# Mutating a nanobody against an Armatimonas phosphopantetheine-binding protein

The target is a phosphopantetheine-binding protein from Armatimonas sp.

Target sequence: MIERTIQEIIVERLELPVSPEEIGVDAPLFWDASQGGLGLDSLSSLELLAGLSERFGLPMEDVETQDFRSIQTLADYLRRHGIED

Starting nanobody, numbered sequentially along the chain: QVQLQESGGGLVQAGSSLRLACAATGSTDSISAMGWYRQAPGKQRGMVAIIDSDGRTKYADSVKGRFTISRDNAKNTVYLQMNSLKPEDTATYYCHAFILLVTDDDFDMPLYWGQGTQVTVSS

A model of the two together, with the target as the first chain:
């Protein structure tokens, strides 16, 4: 499942102290935990993009702001580009 | 708006060094991070090294210990020093710039790419 794979990449690449299943797929990637977010910054955002690109075999050169709101919107981006569960 | 221009690519023998440069122009004060990506024939583009505005860096495992990313703020230029080059480092190297703008209600993350510079490492 694409969402689970994204959760795994987030935990691994950002070294988060949680299990992948603890990350809500609708949680905002930005903003801190007090706002329900995952707290990404510029470096961790680039790490996430690099991890997704490697795992799914896509260059992700055309990712846009709306694609980077949550795990679910990233999964929707990947599905639009032909990635299957 | 940000424009990126790469330079420093070329053809070298295995074991040699090269230094790539990426000059940024335009709204350079808003750049949150820059990086180098590469794409070899038959492969997809992958991250090589990234550096943020605080000087924090990250590297792909395949280049750790051989490549160093650095920044010259006076010239708005990011460099990639590539030592101990191997044939598998052969690729087009692209400069990348990332702007992350976060407000109370929303965010924006425009991405910018250079046109690429070729690095070819012969055995």
């Amino acid at each position: 499942m694409i969402e689970r794979t994204i959760q795994e990449i987030i935990v691994e690449r950002l070294e988060l102290p949680v299990s992948p299943e603890e990350i809500g797929v609708d949680a905002p990637l930005f903003w801190d935990a007090s706002q329900g977010g995952l707290g990404l910054d510029s470096l961790s955002s680039l790490e996430l993009l690099a991890g997704l690109s490697e795992r799914f075999g896509l260059p992700m050169e055309d990712v846009e702001t709306q694609d980077f709101r949550s795990i679910q919107t990233l999964a929707d981006y990947l599905r639009r580009h032909g990635i299957e569960d | 708006q940000v424009q990126l221009q790469e330079s420093g690519g070329g053809l070298v023998q295995a074991g040699s060094s090269l230094r790539l440069a990426c000059a940024a122009t335009g709204s350079t004060d808003s750049i949150s991070a820059m990086g180098w990506y590469r794409q070899a024939p038959g492969k997809q583009r992958g991250m090589v090294a990234i550096i943020d505005s605080d000087g924090r860096t990250k590297y792909a495992d395949s280049v750790k210990g051989r490549f160093t990313i650095s920044r010259d703020n006076a010239k708005n230029t990011v460099y990639l020093q590539m030592n101990s080059l191997k044939p598998e480092d052969t690729a087009t190297y692209y400069c990348h710039a990332f702007i992350l703008l976060v407000t109370d209600d929303d965010f924006d993350m425009p991405l910018y790419w250079g046109q690429g510079t070729q690095v070819t490492v012969s055995s």

All structures and outcomes here are computed predictions, and none comes from a lab measurement.

## CDR2 and CDR1, near the target's Asp41 and Ser42

The first mutant has valine in place of the nanobody's Arg56, a CDR2 residue that forms a salt bridge with the target's Asp41 and rests against its Leu43. Per the model, this mutation probably lowers affinity for the target.

Valine still reaches Leu43, and the nanobody's Leu111 picks up a contact with the target's Val63, but the salt bridge is gone. The likely lesson is that arginine does two jobs here, with its hydrocarbon stem covering the leucine and its charged tip pairing with the aspartate. Valine can only do the first. The starting design remains the current lead.

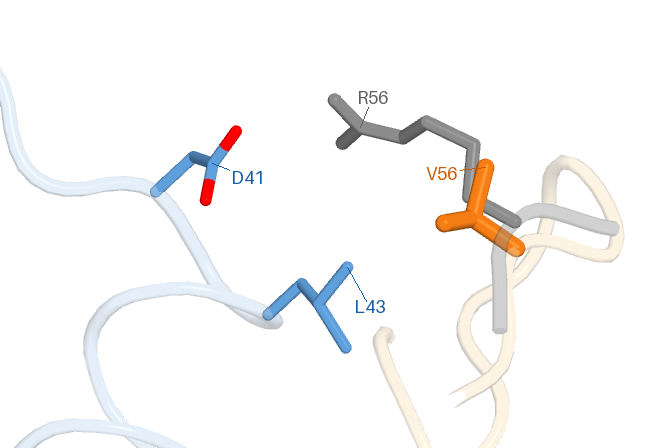
Valine (orange) in place of Arg56 (gray), with the target's Asp41 and Leu43 in blue. Throughout, dashed lines are the polar contacts of just the one model drawn; the discussion ignores those that don't recur across predictions.

The next mutant combines asparagine in place of Ser32 with phenylalanine in place of Leu100. Ser32, in CDR1, only grazes the target's Ser42, while Leu100, in CDR3, lies against the target's Phe30 and Asp41. Predicted binding moves sharply downward relative to the current lead.

The model cannot place this nanobody on the target with any confidence, so there are no new contacts to read. Both replacements are larger than the originals, which makes crowding plausible, but I can't pin it on either one. Neither is kept.

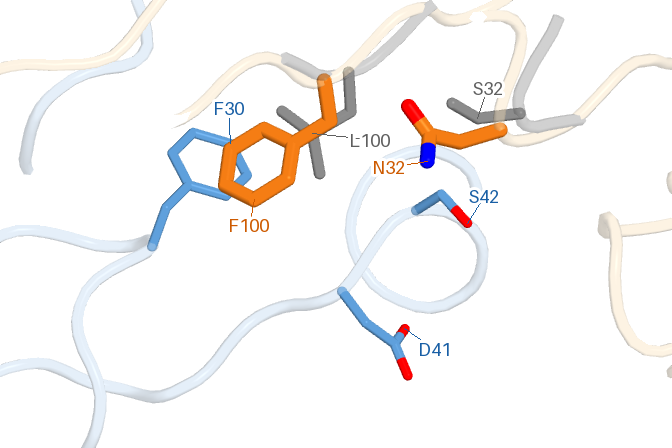
Asparagine in place of Ser32 and phenylalanine in place of Leu100, with the target's Phe30, Asp41 and Ser42.

Now Ser32 changes alone, with alanine in place of the serine that brushes the target's Ser42. With this mutation, predicted binding is weaker than for the current lead.

Ala32 makes a backbone hydrogen bond to Ser42, but CDR3 gives up ground: Leu100 loses the target's Asp41, and Thr103 loses its backbone hydrogen bond to the target's Trp31. Perhaps serine's small polar side chain helps seat the neighboring loop. Ser32 stays.

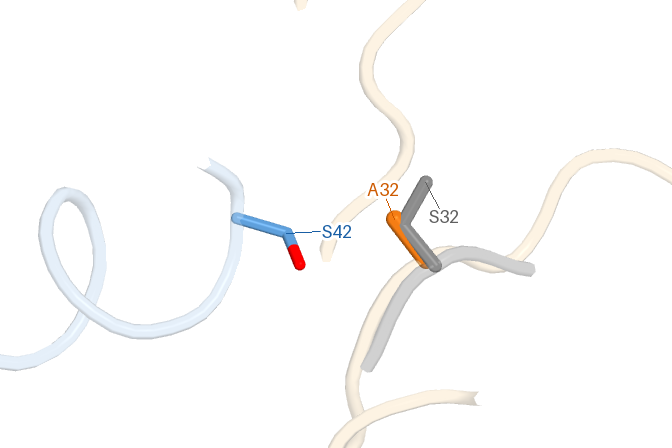
Alanine in place of Ser32, next to the target's Ser42.

## CDR3 along the target's Glu61 to Phe68

This mutant puts phenylalanine in place of Met109. The methionine sits in CDR3 against the target's Phe30, Thr65 and Phe68, and its backbone hydrogen-bonds to Thr65. The model suggests that the swap reduces affinity.

Phe109 still meets both target aromatics and adds Val63, but it loses Thr65 altogether, hydrogen bond included. An aromatic ring looks like a natural partner for this patch, yet its rigid bulk probably pushes the loop's backbone out of position. The mutation is dropped.

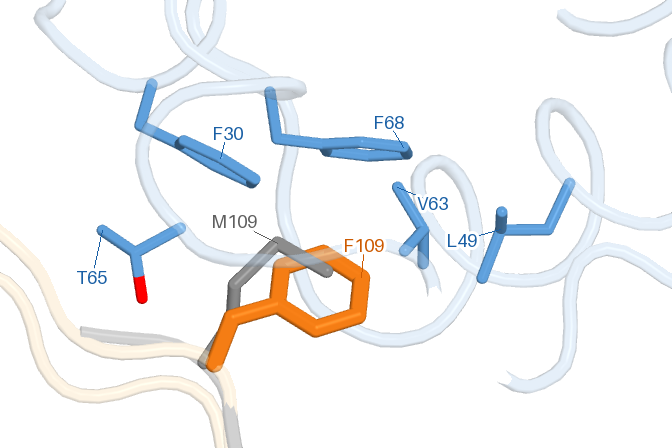
Phenylalanine in place of Met109, among the target's Phe30, Leu49, Val63, Thr65 and Phe68.

Farther along CDR3 comes glutamine in place of Leu111, which has only a glancing contact with the target's Val63. Per the model, binding moves strongly upward, and this mutant becomes the current lead.

Gln111 lies lightly against the target's Glu61 and Val63, and the nanobody's Val102 gains a contact with the target's Phe30. Those modest changes don't explain so large an effect. My guess is that an amide, which can donate and accept hydrogen bonds, suits the backbone of this acidic target loop better than a poorly buried leucine does.

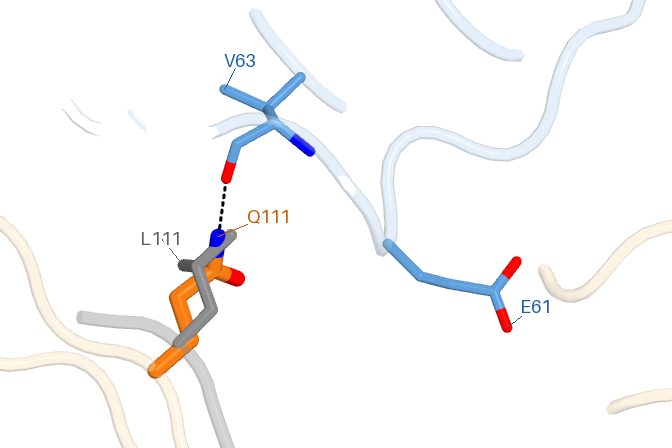
Glutamine in place of Leu111, beside the target's Glu61 and Val63.

## CDR2 and CDR3, facing the target's Leu43, Glu47 and Thr65

Back in CDR2, the next mutation is arginine in place of Lys58, which leans on the target's Leu43 and Glu47. With arginine there, predicted binding is about the same as for the current lead.

Arg58 keeps both contacts and adds a salt bridge to Glu47. Lysine already supplies a positive charge nearby, and exposed ion pairs compete with water, so the new bridge may be worth little. The current lead keeps its lysine.

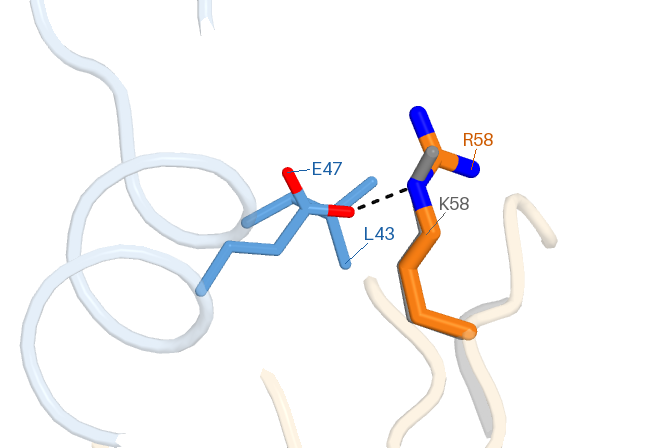
Arginine in place of Lys58, with the target's Leu43 and Glu47.

Another mutant pairs isoleucine in place of Lys58 with proline in place of Met109. The lysine touches the target's Leu43 and Glu47. In the current lead, the methionine touches the target's Val63, Thr65 and Phe68 and keeps its backbone bond to Thr65. Per the model, the pair probably lowers affinity a great deal.

Ile58 retains lysine's contacts, but Pro109 has no lasting contact with the target, and CDR3 rearranges. The nanobody's Val102 and Thr103 let go of the target's Trp31, and its Phe107 leaves Phe30. In exchange, its His96 meets the target's Leu46, Pro110 meets Val63, and Asp108 makes a backbone bond to Thr65. Proline has no backbone NH and restricts the chain's shape, so it is the natural suspect, although the lost charge at 58 could also matter. Both mutations are discarded.

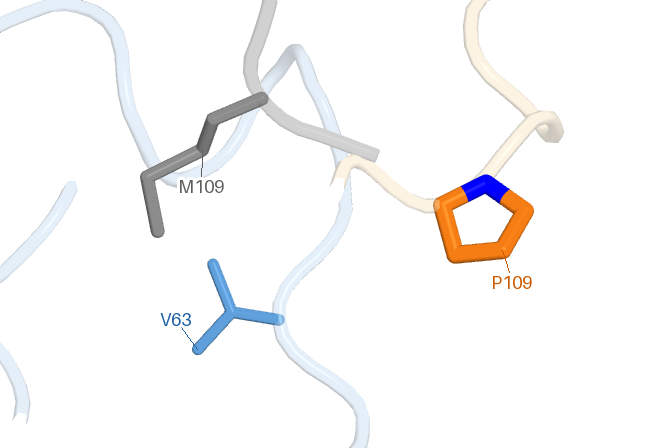
Proline in place of Met109 near the target's Val63, with the old nanobody laid onto the new pose.

Next, asparagine in place of Asp52 comes together with isoleucine in place of Met109. Asp52, in CDR2, just skims the target's Ser42 and Leu43, while Met109 holds the target's Val63, Thr65 and Phe68. Modelled binding moves neither up nor down.

Asn52 hydrogen-bonds to Ser42 and to the backbone of Leu43, and also rests on that leucine. Ile109 preserves the Thr65 backbone bond and contacts the target's Phe30, Glu64, Thr65 and Phe68. At the target's Glu61, the nanobody gains a contact from Tyr37 and a hydrogen bond from Gln111 to the backbone, but loses the salt bridge from Arg45. Gains and losses may cancel, and the two mutations can't be separated here. The current lead is unchanged.

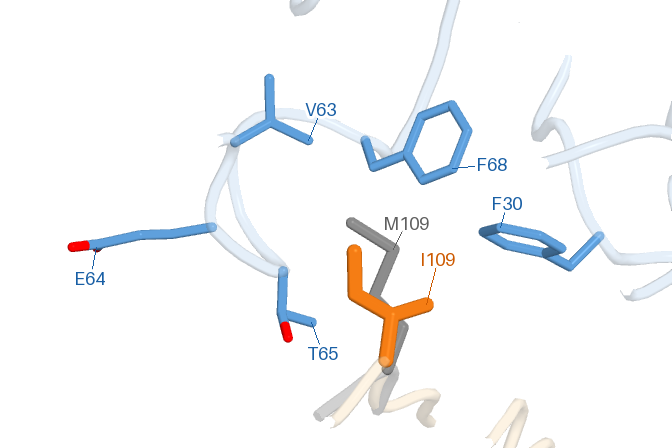
Isoleucine in place of Met109, with the target's Phe30, Val63, Glu64, Thr65 and Phe68.

The following mutant has glutamate in place of Asp108, a CDR3 residue that hydrogen-bonds to the target's Thr65. Its predicted binding is on a par with that of the current lead.

The longer side chain only grazes Thr65, and the nanobody's Met109 no longer nestles against that threonine. Since this has no evident cost, the hydrogen bond from Asp108 probably contributes little. Glutamate is not adopted.

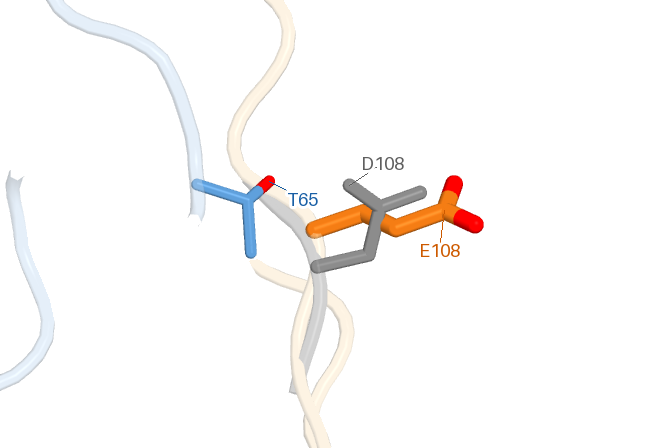
Glutamate in place of Asp108, near the target's Thr65.

Arginine in place of Lys58 returns, this time with alanine in place of Pro110. The lysine lies against the target's Leu43 and Glu47, and the CDR3 proline has no consistent target contact. The model indicates that this combination boosts affinity, so both mutations enter the current lead.

Arg58 again bridges to Glu47, while Ala110 stays clear of the target. Elsewhere, the nanobody's Ser32 gains a hydrogen bond to the target's Ser42, and Met109 reaches the target's Glu64. Arginine alone made no predicted difference on the same background, which points to alanine, either by itself or together with arginine. Removing the proline ring may let CDR3 settle more comfortably.

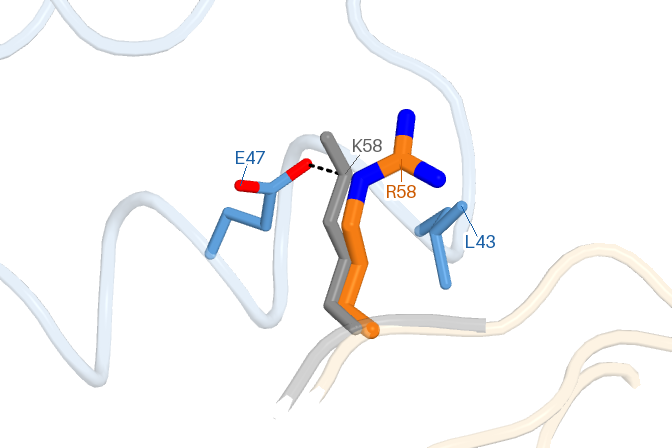
Arginine in place of Lys58, shown against the target's Leu43 and Glu47.

Isoleucine in place of Met109 now appears on its own. At this stage the methionine contacts the target's Glu64, Thr65 and Phe68, with the usual backbone bond to Thr65. Per the model, binding moves upward, and Ile109 is carried forward.

Isoleucine keeps all of those interactions and adds the target's Val63. The nanobody's Leu100 also reaches the target's Ser42, although Ser32 loses its hydrogen bond there and Asp106 loses its salt bridge to the target's Arg69. A compact, branched side chain seems to fill this patch without disturbing the backbone bond, which neither phenylalanine nor proline retained. The earlier mutant with Ile109 showed no predicted gain, so the benefit may depend on having Arg58 and Ala110, or Asn52 may have masked it.

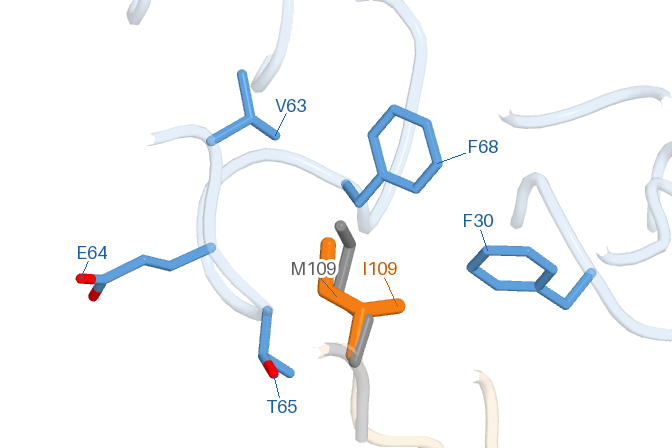
Isoleucine in place of Met109, surrounded by the target's Phe30, Val63, Glu64, Thr65 and Phe68.

Next door, leucine in place of Asp108 changes the side chain that hydrogen-bonds to the target's Thr65. With leucine there, binding is expected to be much the same as for the current lead.

Leu108 hardly reaches Thr65, and Ile109 loses its close fit against that residue, while the nanobody's Asp106 regains its salt bridge to the target's Arg69. As both a charged and a greasy replacement are tolerated, position 108 is probably peripheral. Aspartate stays.

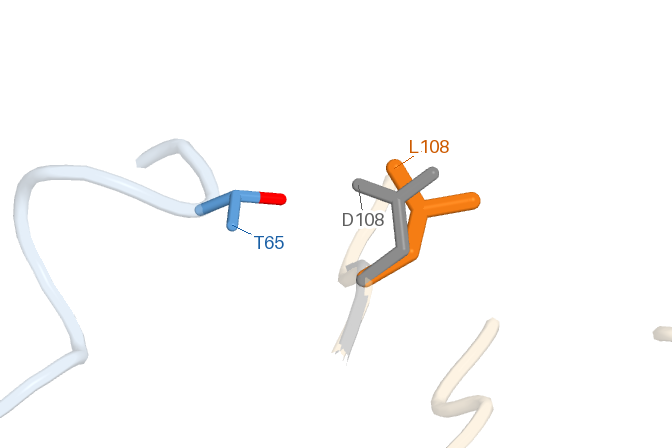
Leucine in place of Asp108, beside the target's Thr65.

## The target's Ser42 to Leu46 helix and its Thr65 and Trp31 edges

In CDR2, valine in place of Ile50 shortens a side chain that sits on the target's Leu43 and Leu46. Per the model, this probably does not alter affinity.

Val50 still touches both leucines, and the nanobody's Asp104 gains a backbone hydrogen bond to the target's Trp31. Either branched hydrophobic residue seems able to cover this part of the helix. The current lead retains isoleucine.

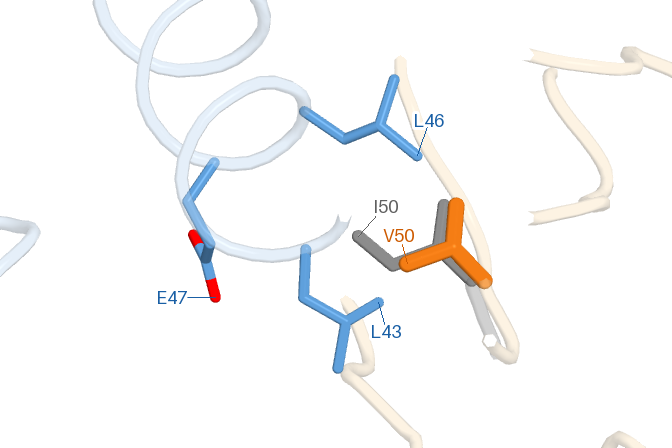
Valine in place of Ile50, with the target's Leu43, Leu46 and Glu47.

Glutamate in place of Asp108 comes up again, now flanked by the nanobody's Ile109, with the aspartate still hydrogen-bonded to the target's Thr65. Modelled binding stays level with the current lead.

Once more the hydrogen bond gives way to a faint contact, and this time nothing else shifts. That supports the view that this side chain matters little, and the mutation is left out.

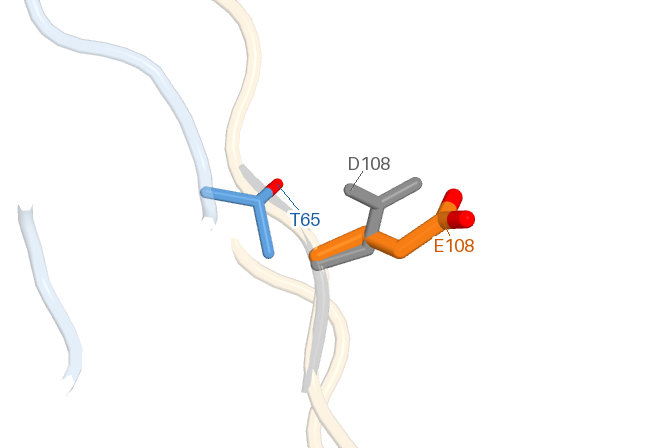
Glutamate in place of Asp108, alongside the target's Thr65.

The next mutant carries glutamate in place of Asp52, which only brushes the target's Ser42 and Leu43. With this mutation, predicted binding is weaker than for the current lead.

Glu52 hydrogen-bonds to Ser42 and rests on Leu43, but its extra length brings a negative charge close to the target's Asp41. The framework shifts too: Gln44 trades its hydrogen bonds with the target's Ser53 for one to the backbone of Gly57, and Met47 loses the target's Ala50. Charge repulsion is the likely cause, which fits with neutral asparagine making similar contacts earlier without an overall penalty. Asp52 is retained.

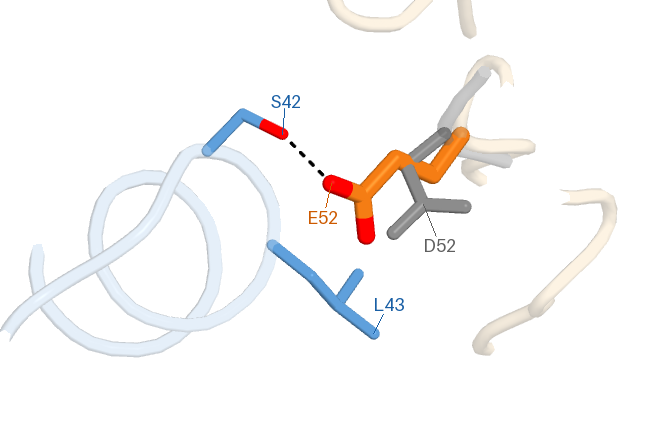
Glutamate in place of Asp52, with the target's Ser42 and Leu43.

In CDR3, serine in place of Asp105 is combined with glutamine in place of Asp106. Both aspartates graze the target's Trp31, and Asp106 also skims its Arg69. The model suggests that this pair leaves affinity essentially unchanged.

Both new residues remain in light contact with Trp31, and position 106 no longer reaches Arg69. These side chains probably face mostly solvent, where their charges count for little. Neither mutation is kept.

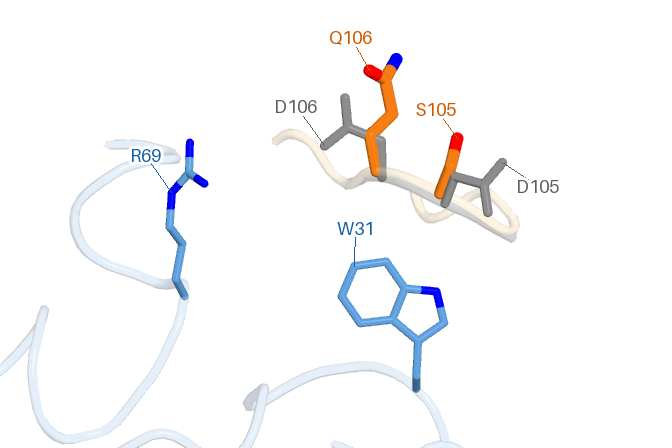
Serine in place of Asp105 and glutamine in place of Asp106, near the target's Trp31 and Arg69.

## What the target asks of a binder

The best design overall carries Arg58, Ile109, Ala110 and Gln111. It is predicted to bind far better than the starting nanobody, and its interface is modelled with confidence.

Final sequence: QVQLQESGGGLVQAGSSLRLACAATGSTDSISAMGWYRQAPGKQRGMVAIIDSDGRTRYADSVKGRFTISRDNAKNTVYLQMNSLKPEDTATYYCHAFILLVTDDDFDIAQYWGQGTQVTVSS

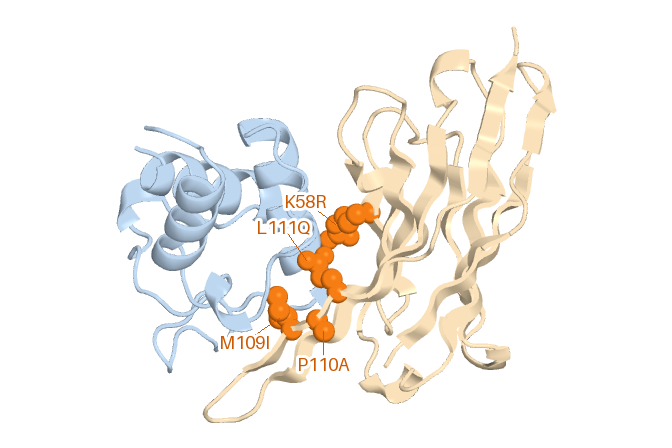
The whole final complex, with the target in pale blue, the nanobody in pale orange and the side chains that differ from the start as orange spheres.

The predictions favor hydrophobic cover for two target surfaces. The patch around Phe30, Trp31 and Phe68 takes the nanobody's Leu100, Val102, Phe107 and Ile109, with an aliphatic residue at 109 that preserves the backbone bond to the target's Thr65. The helix bearing the target's Leu43 and Leu46 takes Phe98 and either isoleucine or valine at 50. Phe98, Val102 and Phe107 were never mutated, so their importance is inferred from contacts alone.

Around those surfaces, the predictions favor partners for the target's acidic residues and exposed backbone. The nanobody's Arg56 pairs with Asp41, Arg58 with Glu47, and framework Arg45 with Glu61. Glutamine at 111 gives the largest predicted gain, and in the final design it hydrogen-bonds to the backbone of the target's Met60, Glu61 and Val63. Serine is preferred at 32, and alanine at 110 alongside Arg58, while positions 105, 106 and 108 tolerate the changes tried.

The predictions argue against trading Arg56 for a small hydrophobic residue, extending a negative charge from 52 toward the target's Asp41, and putting an aromatic ring at 109. Also avoid proline at 109 with isoleucine at 58, and enlarging positions 32 and 100 together, though in neither pair is the responsible mutation isolated.